The target was an invasion associated locus B family protein from Alphaproteobacteria.

Target sequence: MDSMFKSLTLGIVSVAGLLASQSAAMAAEPTAIATYRDWSVFVRDVDGDKICFAATEAKDKSPKSVRHGNIFFLVASWKSGAATFQPSLMTGYNLQDKPVPTIRIGSEKWQMFSSENEAFIEENARERSLISAMRRGSDMRVSAVSSRGNATNYVLSLRGVTKALERVGEACG

Starting minibinder sequence: QKKYESKLKQMQKNMSPEDQKKLEKAFEDFVKNGSISELISFLKNFAKREGKDLSYYMRFLTPFIFFGASDDQ

Predicted complex (target, then binder):
């Protein structure tokens, strides 16, 4: 990673950097198109389709004694309609299958299922209710358990999520 | 051992051996080449043919696409 960034000094047309950069840079990253307070919106063309993401990183991770890594929450839509406002959690560690991760906004709760370092809402109606609650709430709290048995808790800001989801709907609606 | 083996196995649940092979190949091509079209085409056709919810399968692709489809060696 750092070697590619240092190749930036020789520019885009550098022969050595160009060969490596062309291979690594080709359609590798989504494009950031907006930020609304604590939520950012990204788009990526994907071989005749387009995916749009609203994303945030946890603002609080506990306990402090645990290595959490990066904790992201994403809401994604595909322009084709293959999925619309589909939420996912990403952790920097592998999740335990049971107990399942949970989300709380105010007094409402959702259960997720996990796959390695990722978690999802299984039922479409529950996905929709989560998205609605996110639009109304200020904070979202996530509880999870690592594959090592460590209980973890996260606070994610919902500030800006409504405008971020509107932008996702505009870009991939 | 492939880094995405558990994810692939979850997607392959309740698929025929033939569909499992097609999915595995399409997933490997996506990871190696970054081209997702064959994987999406397979999932769309599979979901329609088998009466499955396409959105269930699409969720497994989102993290690869957000963080890039770079090969984990």
């Amino acid at each position: 990673m750092d070697s590619m960034f240092k190749s930036l000094t020789l520019g885009i047309v550098s022969v050595a950097g160009l060969l490596a950069s062309q291979s690594a840079a080709m359609a590798a990253e989504p494009t950031a198109i907006a930020t609304y307070r604590d939520w950012s919106v990204f788009v990526r063309d994907v071989d005749g389709d387009k995916i749009c993401f609203a994303a945030t990183e946890a603002k609080d991770k506990s306990p402090k004694s645990v290595r959490h890594g990066n904790i992201f929450f994403l809401v994604a839509s595909w322009k084709s309609g293959a999925a619309t406002f589909q939420p996912s959690l990403m952790t920097g560690y592998n999740l335990q299958d049971k107990p399942v991760p949970t989300i709380r906004i105010g007094s409402e709760k959702w259960q997720m299922f996990s796959s390695e370092n990722e978690a999802f809402i299984e039922e479409n109606a529950r996905e929709r209710s989560l998205i609605s609650a996110m639009r109304r709430g200020s904070d979202m709290r996530v509880s999870a358990v690592s594959s090592r048995g460590n209980a973890t808790n996260y606070v994610l800001s919902l500030r800006g999520v409504t405008k971020a989801l509107e932008r996702v709907g505009e870009a991939c609606g | 051992q492939k880094k995405y083996e558990s994810k692939l196995k979850q997607m392959q649940k309740n698929m025929s051996p033939e569909d499992q092979k097609k999915l595995e190949k399409a997933f490997e091509d996506f990871v190696k080449n970054g081209s997702i079209s064959e994987l999406i085409s397979f999932l769309k056709n599979f979901a329609k043919r088998e009466g499955k919810d396409l959105s269930y399968y699409m969720r497994f692709l989102t993290p690869f696409i957000f963080f890039g489809a770079s090969d984990d060696q």

All structures and effects on binding described here were predicted by computer, not measured in a laboratory.

## Step 1: I40T/R59Y/F66Y

The starting design was the first template, the best design so far. Its I40 touched target W78, its R59 formed a salt bridge with target E127, and its F66 lay among target F42, F53 and L74. The predicted result of I40T/R59Y/F66Y was that binding deteriorated sharply. No reliable pose emerged. Losing the charge or adding hydroxyls at nonpolar contacts could each have been responsible.

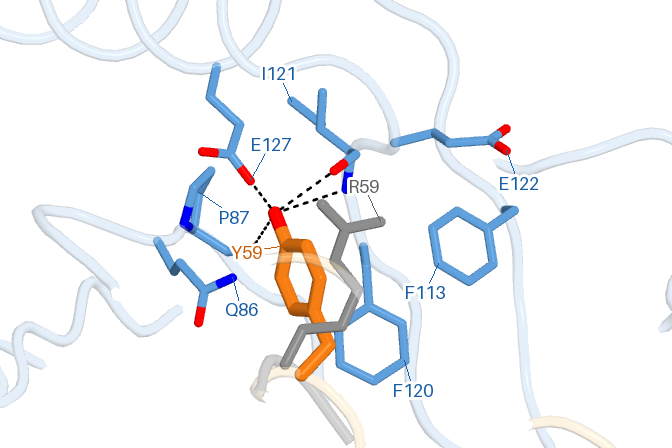
R59Y, with the old side chain gray, the new one orange and target residues, including F113, F120 and E127, blue. Only one of the repeated predictions is pictured each time, with dashes for its possible hydrogen bonds; the text goes by what most predictions agree on, which may be fewer bonds.

## Step 2: D53N

D53, in a binder loop, hydrogen bonded to target N124. With D53N, the modelled complex seemed far more loosely bound. The binder could not be placed with confidence. Asparagine keeps the shape of aspartate and can still hydrogen bond, so this contact hardly explained so large a loss.

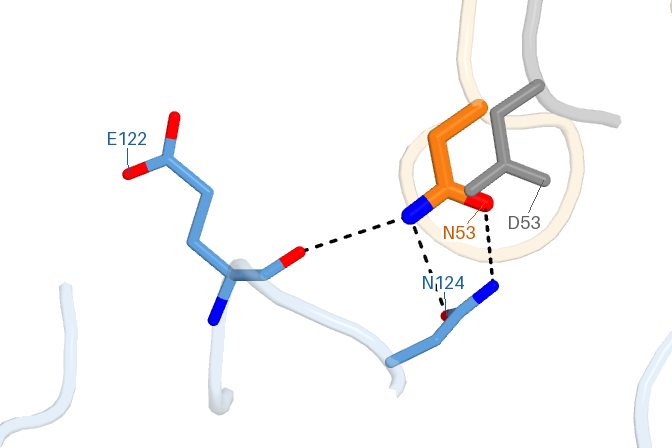
D53N beside target E122 and N124.

## Step 3: S35Y

Binder loop residue S35 hydrogen bonded to target D47. In models of the complex, the S35Y variant bound less favorably than the template. Tyrosine only grazed D47, and binder S37 stopped packing against it, suggesting that the ring fitted poorly where a small hydroxyl had served.

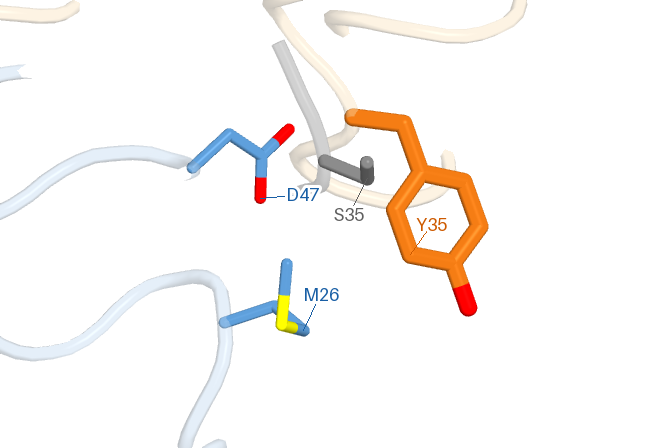
S35Y with target M26 and D47.

## Step 4: M58T

M58, in binder helix 4, rested against target W78 and A82. When M58T was assessed, the binder far outperformed the template in predicted binding, and took its place. Threonine kept the W78 contact and hydrogen bonded to the A82 backbone. The pose shifted, bringing binder I36 against W78 and binder Q10 into a hydrogen bond with target E118. A short side chain able both to pack and to bond probably suited this site.

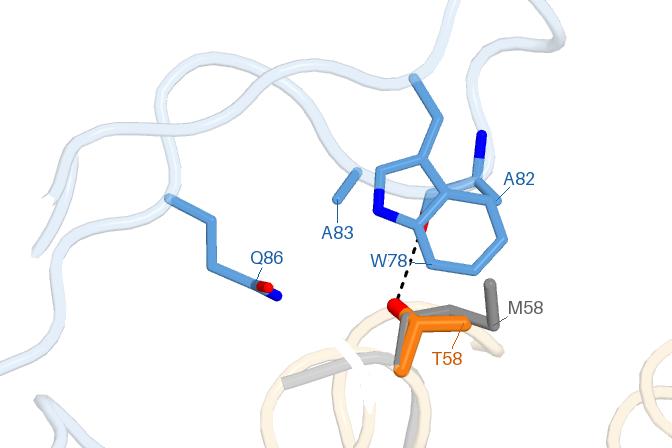
M58T among target W78, A82, A83 and Q86.

## Step 5: I36V/T58F/P63F

Binder I36 touched target V46 and W78, T58 bonded to target A82, and P63 lay against target M90, E118 and F120. I36V/T58F/P63F greatly weakened predicted binding. In a shifted pose, valine no longer reached W78, F58 lacked the hydrogen bond, and F63 retained only E118. Any of these losses could have contributed.

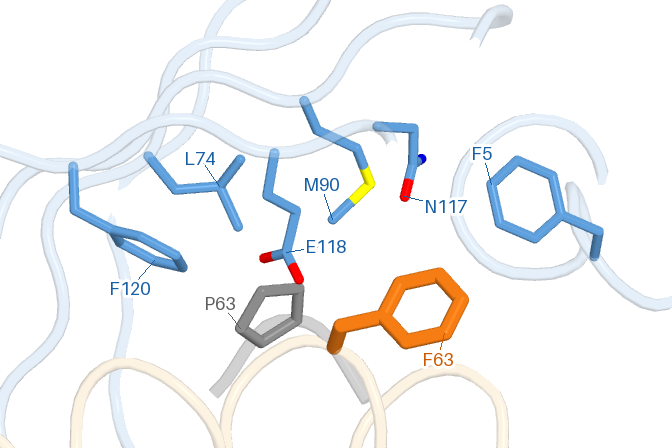
P63F near target M90, E118 and F120.

## Step 6: K7H

The binder was altered by K7H, at a helix 1 lysine that formed a salt bridge with target E118. Its predicted grip was thereby loosened. Histidine hydrogen bonded to target S115 and E118, but binder Q10 lost its own bond to E118. The new bonds apparently did not make up for this and the lost charge pair.

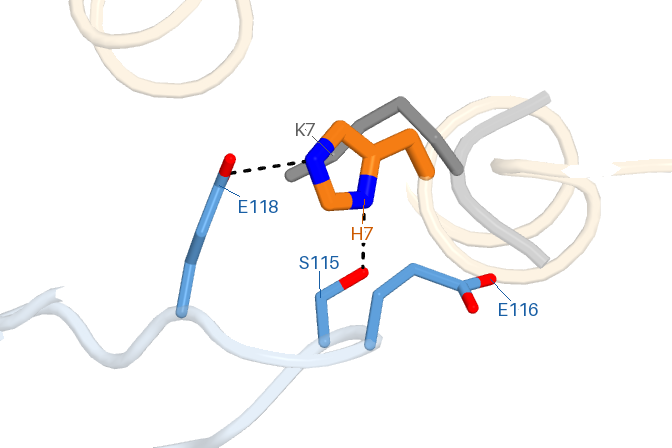
K7H near target S115, E116 and E118, with the old binder laid onto the new pose.

## Step 7: K7H/I36L/P63G

K7H returned alongside replacements of I36, which touched target V46 and W78, and P63, which touched target M90, E118 and F120. The prediction for K7H/I36L/P63G was that binding improved, and this became the template. The pose shifted, with H7 bonding as in step 6, leucine adding packing on target D47, and glycine making little contact. Since K7H alone had hurt, the gain presumably required one or both of the other replacements.

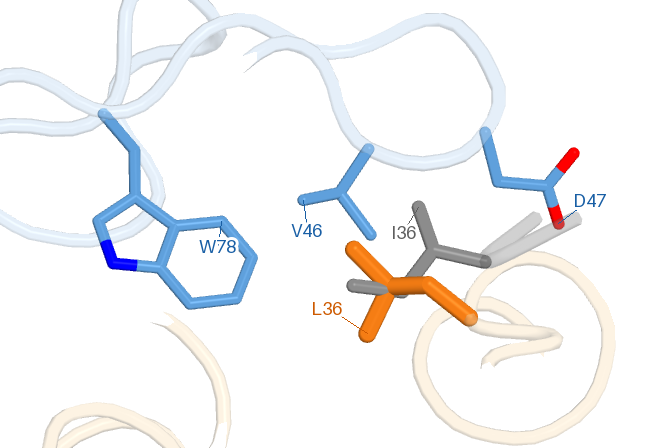
I36L against target V46, D47 and W78.

## Step 8: H7N/Y56I/R59Y

Binder H7 bonded to target S115 and E118, Y56 skimmed target F113 and E122, and R59 paired with target E127. With H7N/Y56I/R59Y, the modelled complex seemed much more loosely bound. There was no dependable pose to inspect. R59Y, shared with step 1, was a suspect but had not been isolated.

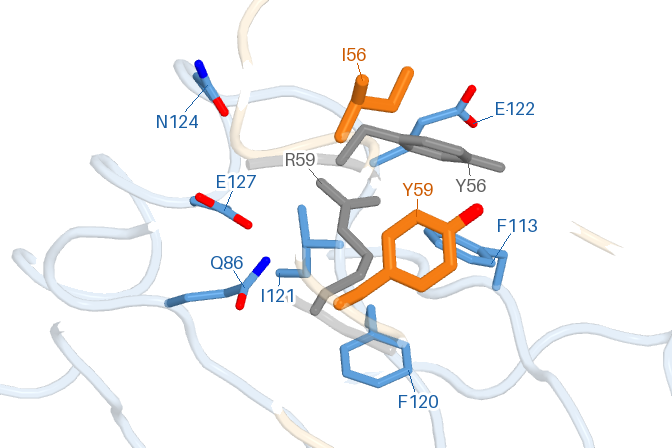
R59Y and Y56I near target F113, F120, E122 and E127.

## Step 9: D53N

Binder D53 still hydrogen bonded to target N124. In the models, the D53N variant now bound about as favorably as the template, which was retained. Asparagine only brushed N124, so the bond seemed dispensable here. The replacements adopted since step 2 may have made the interface more tolerant, a reminder that a replacement's effect depends on its background.

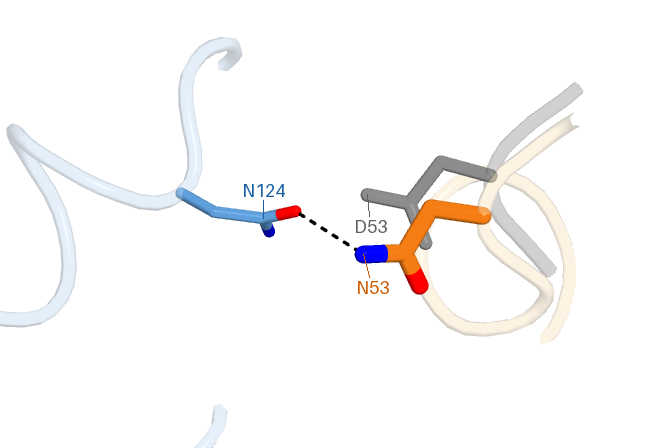
D53N beside target N124.

## Step 10: R59W

Besides pairing with target E127, binder R59 lay across target Q86, F113 and F120 and bonded to the target backbone at I121 and E122. On assessment, R59W fell far short of the template in predicted binding. No trustworthy pose was found. Tryptophan offers ample nonpolar surface, but probably could not substitute for arginine's charged, hydrogen-bonding tip.

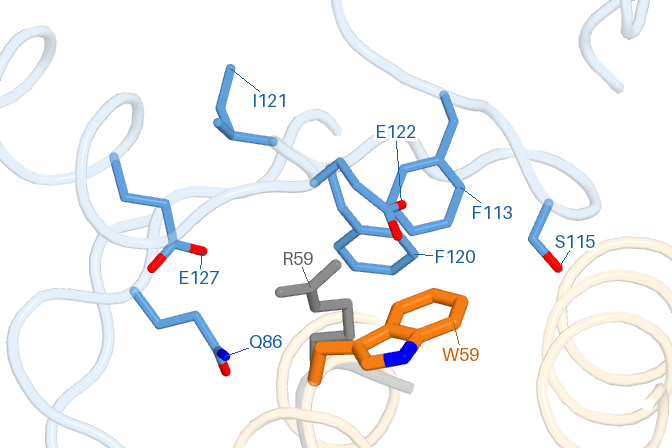
R59W laid onto the earlier design's pose, near target F113, F120 and E127.

## Step 11: Y4V/Q10H/S55A

Binder Y4 grazed target E116, Q10 contacted target F113, S114 and S115, and the S55 backbone bonded to target Q86. Y4V/Q10H/S55A strengthened predicted binding and was carried forward. Valine made no steady contact, histidine kept the F113 packing and the bond to the S114 backbone, and alanine preserved the Q86 bond. The gain may have been indirect, since a shift in pose gave binder K3 a salt bridge with target E118. No single replacement could be credited.

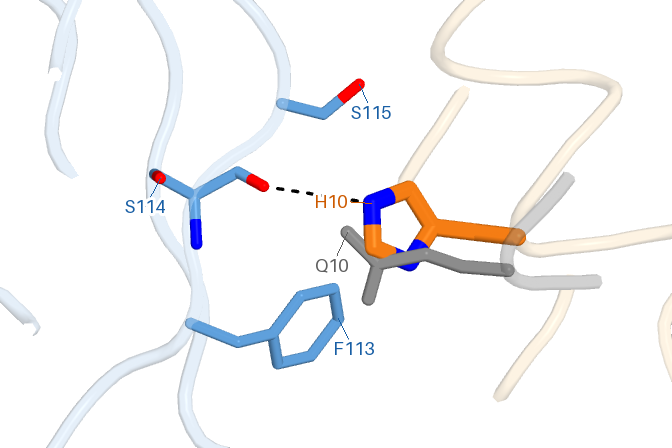
Q10H beside target F113, S114 and S115.

## Step 12: K3H/L61I/T62Q

Binder K3 engaged target E116, N117 and E118, L61 touched target W78, and T62 touched target F53 and M90. The binder was altered by K3H/L61I/T62Q, and its computed grip loosened. Isoleucine still reached W78, but H3 and Q62 made only glancing contacts. Loss of the salt bridge or of threonine's close packing was a plausible cause.

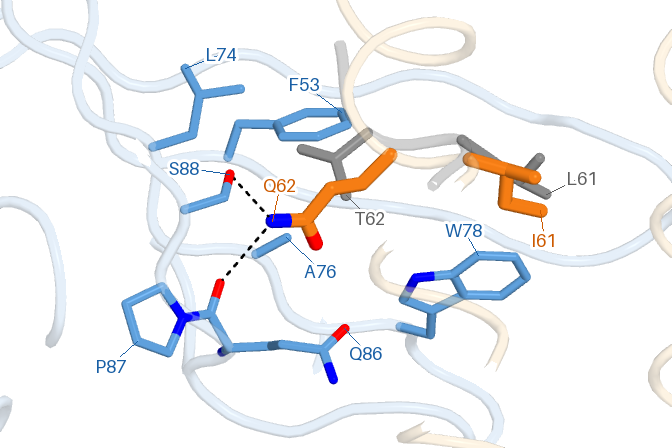
T62Q and L61I near target F53, A76, W78 and Q86.

## Step 13: R59F/L61M/F67Y

Binder R59 paired with target E127, L61 met target W78, and F67 rested on target F72 and M90. For R59F/L61M/F67Y, the conclusion was that predicted binding deteriorated greatly. The pose was too uncertain to interpret. The result resembled earlier losses of R59, although the other replacements could have contributed.

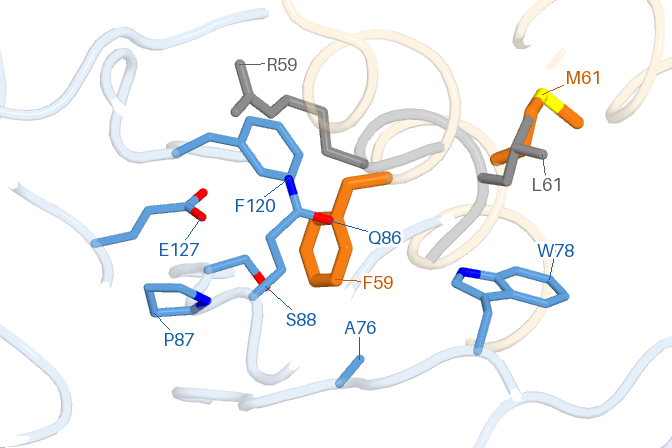
R59F and L61M near target W78, Q86, F120 and E127.

## Step 14: K3E/Y56W/A69R

Binder K3 paired with target E118, Y56 lightly touched target F113 and E122, and A69 lay on target M26. With K3E/Y56W/A69R, the modelled complex seemed far more loosely bound. E3 and W56 scarcely met the target, R69 found no steady partner, and binder H10 lost its hold on target F113 and S114. Repulsion between E3 and the target's nearby glutamates may have displaced helix 1.

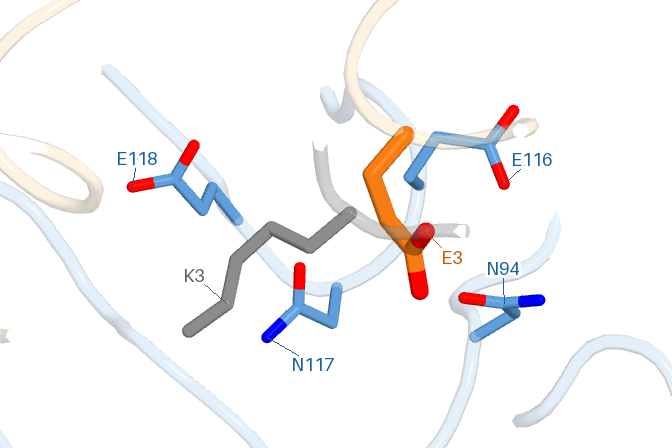
K3E with target N94, E116, N117 and E118.

## Step 15: K2A/H7Y/T58L

Binder K2 brushed target E116, H7 bonded to target S115 and E118, and T58 bonded to target A82. In the models, K2A/H7Y/T58L bound less favorably than the template. Alanine remained peripheral, tyrosine kept only the E118 bond, and leucine packed on target W78 and A82 without a hydrogen bond. The lost polar contacts offered a likely explanation.

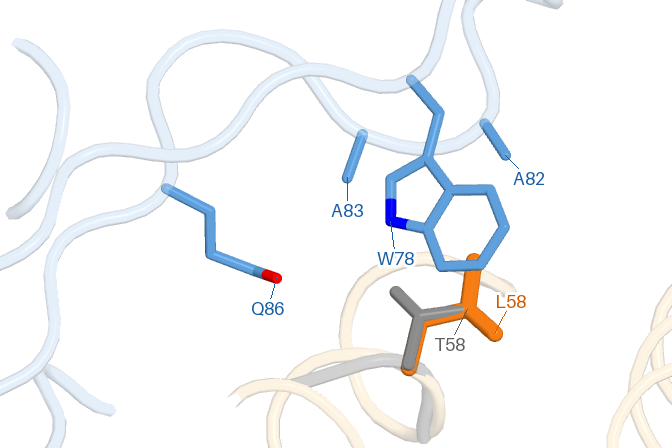
T58L among target W78, A82, A83 and Q86.

## Step 16: R59L

Binder R59 still combined packing on target F113 and F120 with a salt bridge to target E127. When R59L was assessed, the binder greatly underperformed the template in predicted binding. Its placement was uncertain. An aliphatic side chain fared no better than the aromatic ones, suggesting that nonpolar surface alone was insufficient.

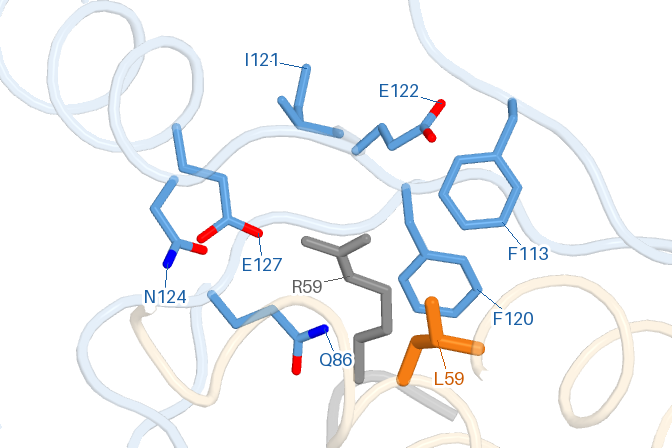
R59L near target Q86, F113, F120 and E127.

## Step 17: L54I/F60Y/F66W

Binder L54 touched target A82, F60 lay on target F113 and F120, and F66 met target F42, F53 and L74. L54I/F60Y/F66W left predicted binding essentially unchanged, and the template was kept. I54 and Y60 retained the same partners, while tryptophan also reached target P30, A55 and F72. The site apparently had room for a larger ring, but the wider contact brought no net gain in this combination.

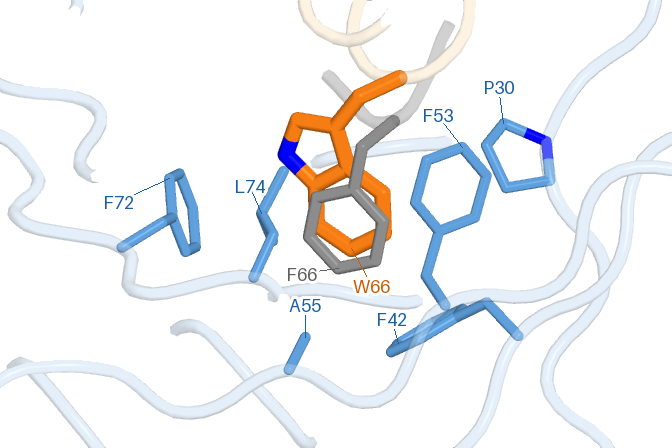
F66W among target P30, F42, F53, A55, F72 and L74.

## The final design and its lessons

The best design came from step 11 and carried Y4V/K7H/Q10H/I36L/S55A/M58T/P63G. It was predicted to bind far better than the starting design, with a confidently modelled interface.

Final sequence: QKKVESHLKHMQKNMSPEDQKKLEKAFEDFVKNGSLSELISFLKNFAKREGKDLAYYTRFLTGFIFFGASDDQ

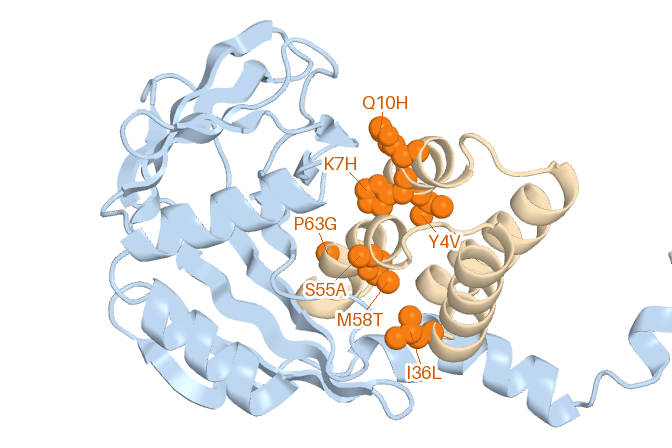
The final complex, with the target pale blue, the binder pale orange and side chains that differ from the start as orange spheres.

Above all, the predictions favored arginine at binder position 59, packed on target F113 and F120 and paired with target E127. At position 58 they favored threonine, which touched target W78 and bonded to the backbone of target A82. Around these, binder L36, I40, L61 and I65 covered target W78, while binder F60, F66 and F67 met target phenylalanines. Larger aromatics at 60 and 66 were tolerated together with L54I.

In helix 1, the favored arrangement was a positive K3 and hydrogen-bonding H7 and H10 facing target F113 to E118, although that evidence came from combined replacements. The predictions argued against removing R59 or putting tyrosine at 35 and, less certainly, against an acidic residue at 3 or large nonpolar side chains at 58. Keeping D53 was the safer choice, since asparagine was tolerated in only one of the two backgrounds tried.